The target is a GAF domain-containing protein from unclassified Boseongicola.

Target sequence: MDELLDDFGALHTAAPEELFRHLEDMCRALVGVKLFTCSRFHLAARTAERVYTSDEEAYPLTGLKEIVPNRWTDIVLDRRVPFLAESIEELRDVFPDHEKIEALGLGAVINLPVHDRNRFLGTINLLHVNGHYSEGSLPPLRRVCRPAAIAFQIQTSCADHGQISS

Starting nanobody, numbered sequentially along the chain: EVQLVESGGGLVQPGGSLRLSCAASGRTSSIFLTGWFRQAPGKGRELVASINSRGDRTYYPDSVEGRFTISRDNAKRMVYLQMNSLRAEDTAVYYCAALALDENYELRQYWGQGTQVTVSS

The predicted pose of the binder on its target:
């Protein structure tokens, strides 16, 4: 835990949603975002959960879901490399919800792995219209990694205390 | 950059009350935590209350819990500290401080100049 966070009592006062909202604003300013979500990963338990969404109706917060190994998990979880899809065609074999994504007018995806040293924390997920993201979209997003790690560390600490304030 | 200005300090009798105010200006939308700290003569600076940007989560150390209340008015960009049942040991310089993400997306703290609170009979 960052010492500045401890000095301000962040474990008790920081609302994880506020930190994730700042991340959404950052990503929107850097590369543009139409749908933004954040997922926390529990690799030992092989589960993940959505902990933040910019669209509660289309993509509500979820409980724990099983991680099923595939091409995406090799890239994002094992290699810790951003996943980039420039169009909906690139999602069909990795995203079971690709039809829902397409119905929302979306097709381009960036999934940013977030980790602290050797511990995988979660992903920051950016979606936009077909063709919006490219390899050139990735370098500006490098600045998101540290504040994202802070947000996930606060989220994990709140969950470990068995208390989530609203 | 964020600027913080405290006010409301002064001399008060034991058992009395005082309300401190902290006015924020600048890039205040980047603040996610605001706190009140105090520093008594010859002692280190200590947190006495903190509050998140929405105002719905607060924290107090045991030494002041039940006596001090932090609150905020986001329309006025103000954070307040209500201090009740004041004791001589509450005598200190009180600082408003904010924790925010700067333009390089790094954690940064911002501090006011401080306001003196003296509890004396």

None of these binders has been made or tested, and all structures and binding effects are predictions.

## Trial 1: positions 32, 56 and 107

The Phe32Ile + Asp56Gln + Leu107Ile variant is predicted to be strongly detrimental against the starting design, our first reference. In that design, Phe32 in CDR1 rests on target Leu5 and Leu19, Leu107 in CDR3 meets target Asp2, Leu5 and Ile150, and Asp56 has no steady partner. The variant finds no reliable binding pose, and no single substitution can be blamed.

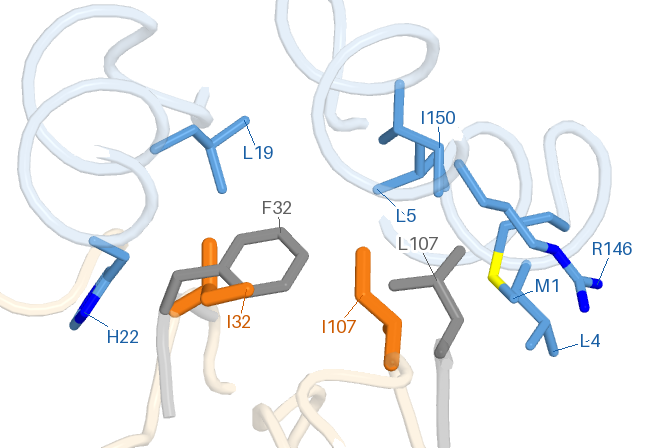
Leu107Ile and Phe32Ile near target Leu5, Leu19 and Ile150, with old side chains gray, new ones orange and target residues blue. Throughout, dashed lines are the polar contacts of just the one model drawn; a bond that most other predictions lack is treated as absent in the text.

## Trial 2: position 101

With Leu101Phe, predicted binding moves in neither direction. Leu101 in CDR3 has no steady contact, whereas the ring reaches target Leu19, His22, Pro147 and Ile150. However, the pose shifts: binder Phe32 and Leu33 gain new partners but lose target Leu5, Ala10 and Thr13, which may cancel the benefit.

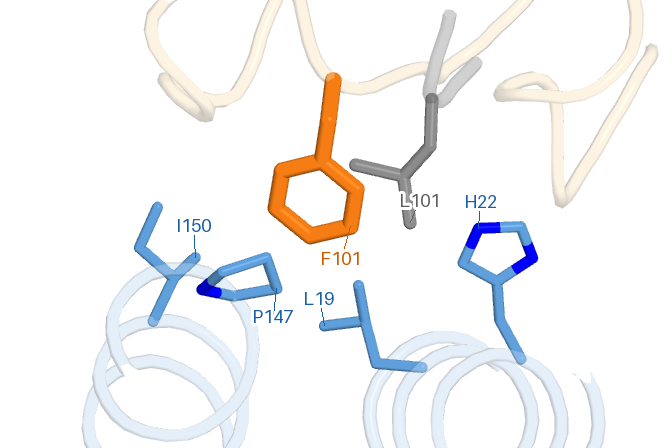
Leu101Phe with target Leu19, His22, Pro147 and Ile150.

## Trial 3: position 53

Owing to Ser53Gly, the modelled complex strengthens, and this variant becomes the reference. Ser53 in CDR2 hydrogen-bonds to target Glu18, and glycine does so through its backbone. Losing the side chain may let the loop settle more easily around the carboxylate.

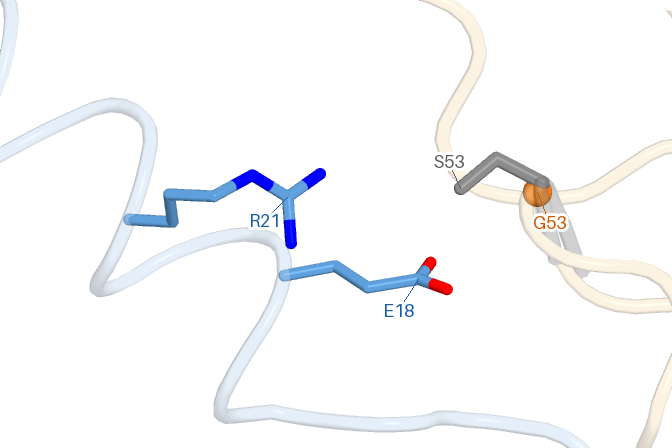
Ser53Gly with target Glu18 and Arg21.

## Trial 4: positions 29, 54 and 99

The call for Ser29Met + Arg54Asn + Leu99Ile is that predicted binding is sharply down. In the reference, Ser29 grazes target His22, the Arg54 backbone bonds to target Glu18, and Leu99 lies against target Leu4 and Phe8. The variant has no dependable pose. Branching at position 99 could disturb that hydrophobic fit, but its effect is not isolated.

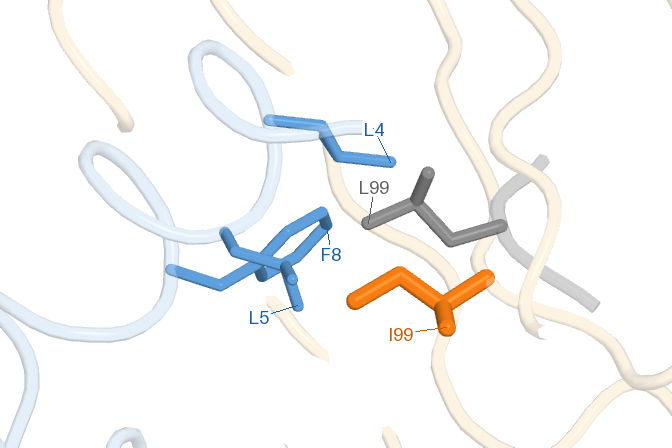
Leu99Ile with target Leu4, Leu5 and Phe8.

## Trial 5: position 32

With Phe32Leu, binding is expected to fall far below the reference. Here Phe32 sits among target Ala14, Glu18, Leu19 and Ile154, while the leucine variant cannot be placed with confidence. Hydrophobicity without the ring's size and shape seems insufficient.

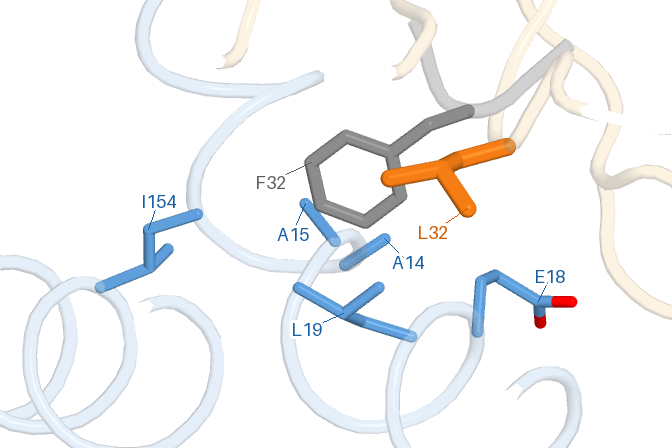
Phe32Leu with target Ala14, Ala15, Glu18, Leu19 and Ile154.

## Trial 6: position 57

The predicted verdict on Arg57Phe is highly detrimental. Arg57 in CDR2 lies across target Thr13 and Ala15 and hydrogen-bonds to the target Ala14 backbone. Phenylalanine yields no reliable pose, perhaps because its side chain cannot offer such a bond.

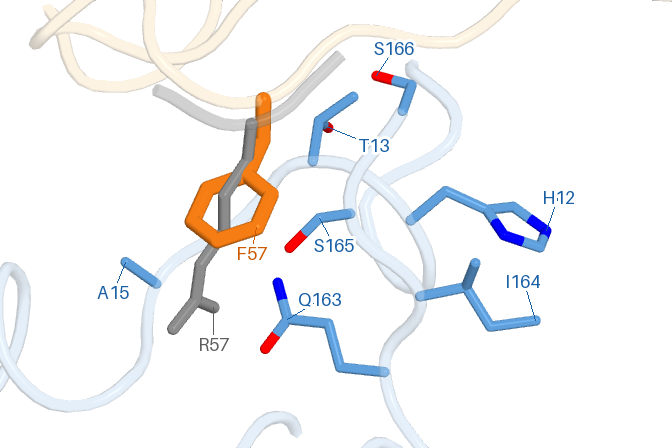
Arg57Phe with target His12, Thr13 and Ala15.

## Trial 7: position 104

For Asn104Asp, predicted binding holds steady. Asn104 in CDR3 only brushes target Arg143, and aspartate turns this into a salt bridge. The pair may gain little more than it costs to pull both charges from water.

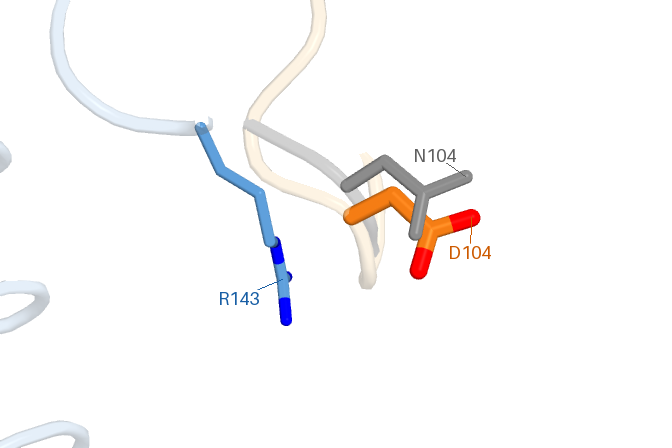
Asn104Asp with target Arg143.

## Trial 8: position 101

Owing to Leu101Phe, now combined with Gly53, the modelled complex strengthens greatly and becomes the reference. In this background Leu101 touches target Leu19 and His22, while phenylalanine spans target Leu19, Met26, Pro147 and Ile150. The ring probably fills this hydrophobic patch better. Unlike in trial 2, the pose holds, so the substitution's value appears to depend on the CDR2 loop.

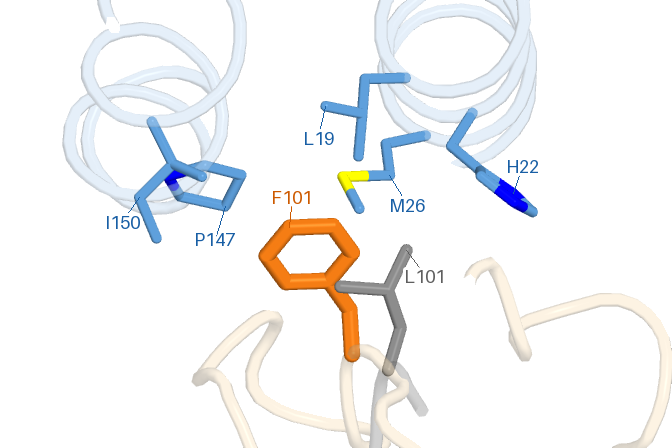
Leu101Phe with target Leu19, His22, Met26, Pro147 and Ile150.

## Trial 9: position 32

Phe32Ile draws the call that predicted binding is down. Phe32 now bridges target Leu5 and Leu19, whereas isoleucine leaves Leu5 for target Glu18 and His22. The pose shifts, and binder Leu33 trades target Phe8, Ala10 and Thr13 for Leu11. The ring seems to hold CDR1 in register.

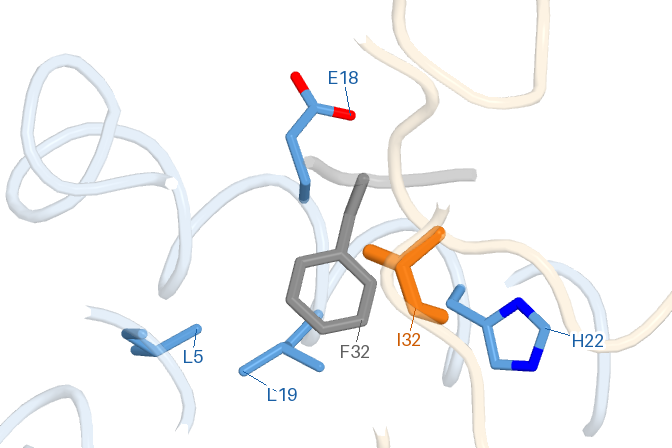
Phe32Ile with target Leu5, Glu18, Leu19 and His22.

## Trial 10: position 32

When Phe32Leu is tried on the Phe101 reference, binding is expected to decrease steeply. Leucine keeps target Leu19 but misses Leu5. Binder Phe101 also loses target Met26, and binder Tyr105 loses target Leu30. Both aliphatic replacements thus appear too small to span the site.

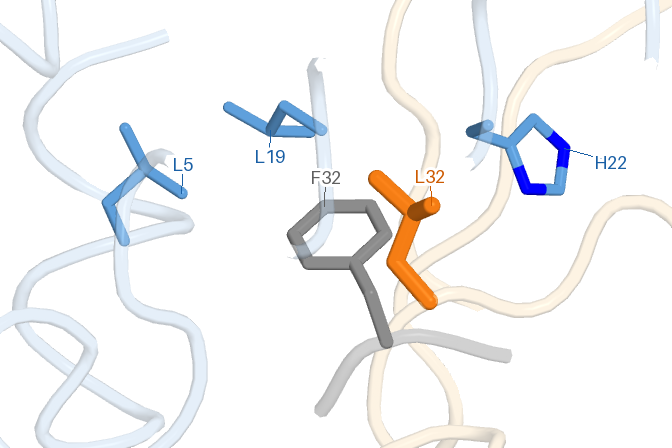
Phe32Leu with target Leu5, Leu19 and His22.

## Trial 11: positions 54, 108 and 109

Arg54Gly + Arg108Lys + Gln109Arg is predicted to be beneficial and becomes the reference. Gly54 keeps the backbone bond to target Glu18 and removes a positive charge near target Arg21. Arg109 keeps glutamine's contact with target Leu4, adds target Phe8 and forms a salt bridge with target Asp7. Position 108 makes no steady contact either way, while binder Arg57 gains a salt bridge to target Glu17. Better charge matching is a plausible cause, though the credit cannot be divided.

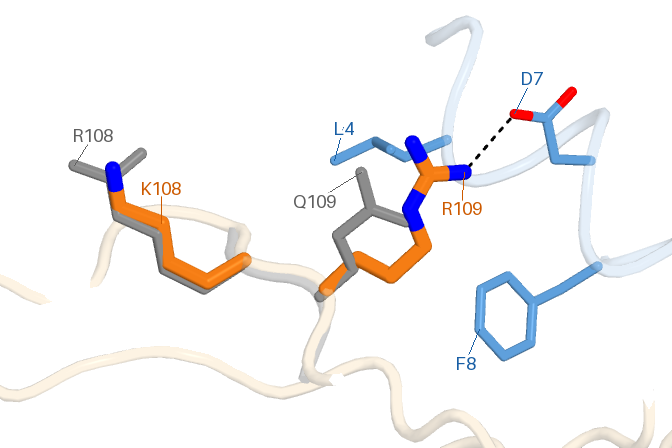
Gln109Arg and Arg108Lys with target Leu4, Asp7 and Phe8.

## Trial 12: position 57

Arg57His gives no clear direction in predicted binding. Histidine still lies on target Thr13 and Ala15, bonds to the backbone of Thr13 in place of Ala14, and gives up the Glu17 salt bridge. Together with trial 6, this suggests that hydrogen bonding matters more here than charge.

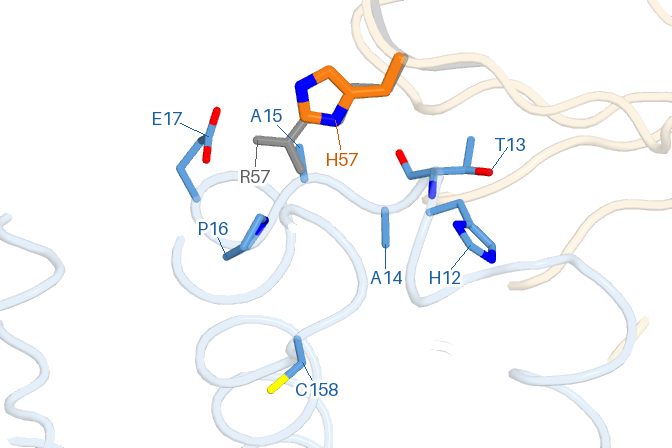
Arg57His with target Thr13, Ala14, Ala15 and Glu17.

## Trial 13: positions 30, 59 and 105

Owing to Ser30Ile + Tyr59Leu + Tyr105Val, the modelled complex weakens. Position 30 skims target His22 as before, and Leu59 keeps target His12 but exchanges Thr13 for Gly9. Val105 retains target Met26 and Arg143 and adds Pro147, but loses Leu30 and Val144. Binder Phe101 also leaves target Leu19. Thinner CDR3 packing may contribute, though no substitution is isolated.

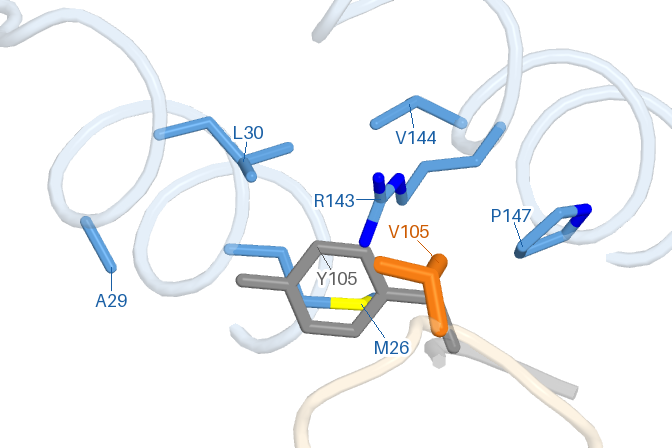
Tyr105Val with target Met26, Leu30, Arg143, Val144 and Pro147.

## Trial 14: position 97

For Ala97Ser, the call is that predicted binding is far down. Both residues touch target Phe8 from the base of CDR3, so a hydroxyl may be poorly tolerated against that ring. Binder Phe101 also loses target Ile150, Tyr105 loses target Val144, and Arg57 loses its salt bridge, suggesting that the disturbance spreads.

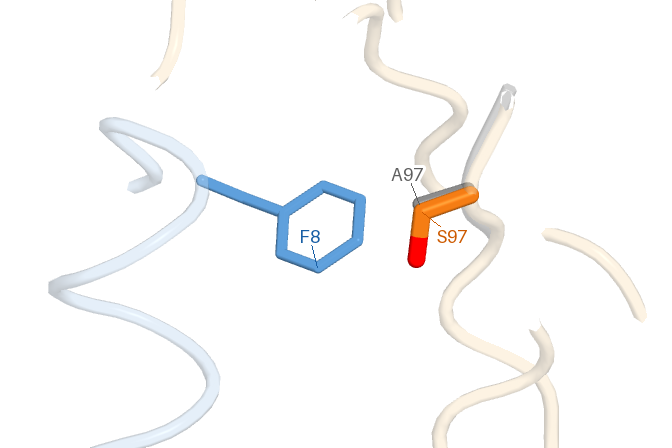
Ala97Ser with target Phe8.

## Trial 15: position 59

With Tyr59Phe, binding is expected to stay level with the reference. The CDR2 ring remains on target His12 and gives up target Thr13, so the hydroxyl appears dispensable.

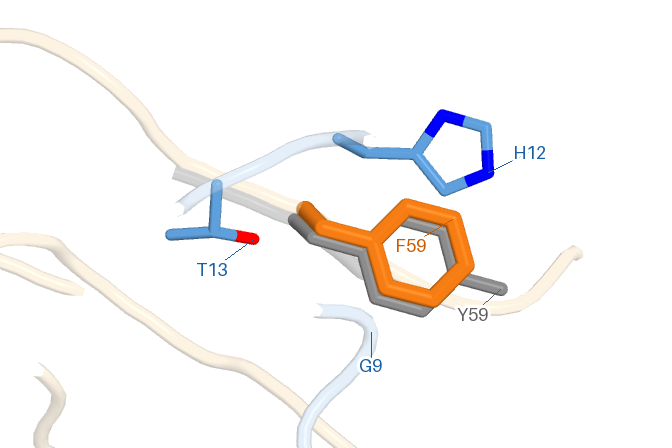
Tyr59Phe with target Gly9, His12 and Thr13.

## Trial 16: position 105

Tyr105Arg is predicted to be severely detrimental. Arginine keeps target Met26 and Arg143 but, like valine, loses Leu30 and Val144. Binder Glu106 gains a salt bridge to target Arg146, while Arg57 loses its own. Lost hydrophobic coverage is the likely cost, perhaps compounded by a positive charge beside target Arg143.

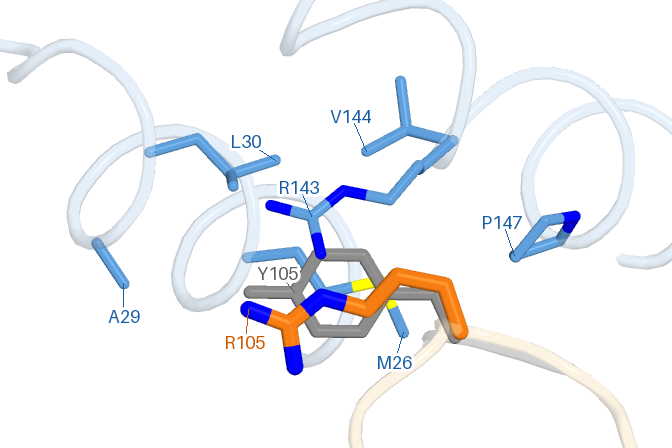
Tyr105Arg with target Met26, Leu30, Arg143 and Val144.

## Trial 17: positions 50, 59 and 97

For Ser50Met + Tyr59Leu + Ala97Ser, predicted binding heads steeply downward. Ser50 in CDR2 hydrogen-bonds to target Thr13 and the target Phe8 backbone, whereas methionine merely touches Thr13. Leu59 moves from target His12 and Thr13 to Ala10. Binder Ser97, Leu33 and Leu47 all lose target Phe8, so its pocket seems to come apart. Ala97Ser is already damaging alone, leaving the other substitutions' shares unknown.

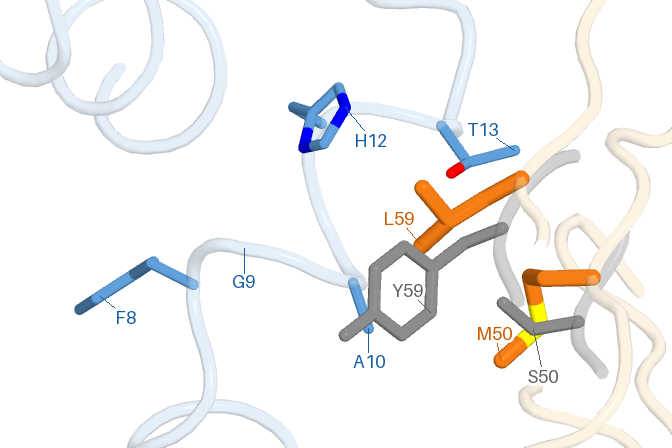
Tyr59Leu and Ser50Met with target Phe8, Ala10, His12 and Thr13.

## The final design

The best design is the trial 11 reference, carrying Ser53Gly + Arg54Gly + Leu101Phe + Arg108Lys + Gln109Arg. It has a confidently modelled interface and is predicted to bind far better than the starting nanobody.

Final sequence: EVQLVESGGGLVQPGGSLRLSCAASGRTSSIFLTGWFRQAPGKGRELVASINGGGDRTYYPDSVEGRFTISRDNAKRMVYLQMNSLRAEDTAVYYCAALAFDENYELKRYWGQGTQVTVSS

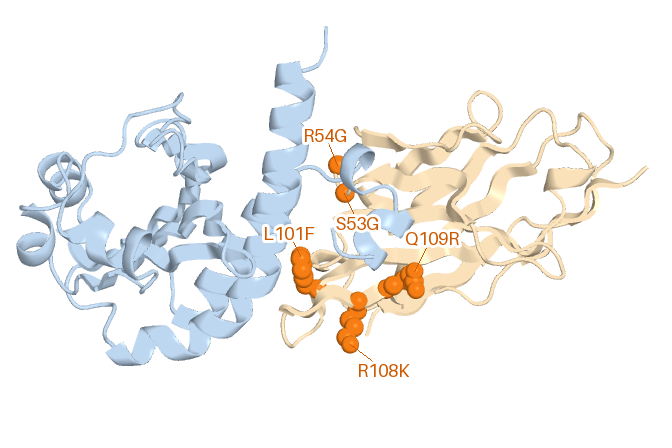
The final complex, with the target pale blue, the binder pale orange and side chains that differ from the start as orange spheres.

## What the target wants

The predictions favor a close, largely nonpolar pocket around target Phe8, formed by binder Leu33, Phe37, Leu47, Ala97 and Leu99, with Ser50 bonding to the target backbone. They also favor aromatic rings at three binder positions: Phe32 across target Leu5 and Leu19, Phe101 between target Leu19 and Ile150, and Tyr105 over target Met26, Leu30 and Val144.

In CDR2, they favor glycine at 53 beside target Glu18, arginine or histidine at 57 to bond with the target backbone, and tyrosine or phenylalanine at 59 against target His12. Gly54 near target Arg21 and Arg109 opposite target Asp7 suit the local charges, though their support comes only from a combined trial.

The predictions argue against leucine or isoleucine at 32, phenylalanine at 57, serine at 97 and arginine at 105. An added salt bridge alone, as at 104, brings no expected gain.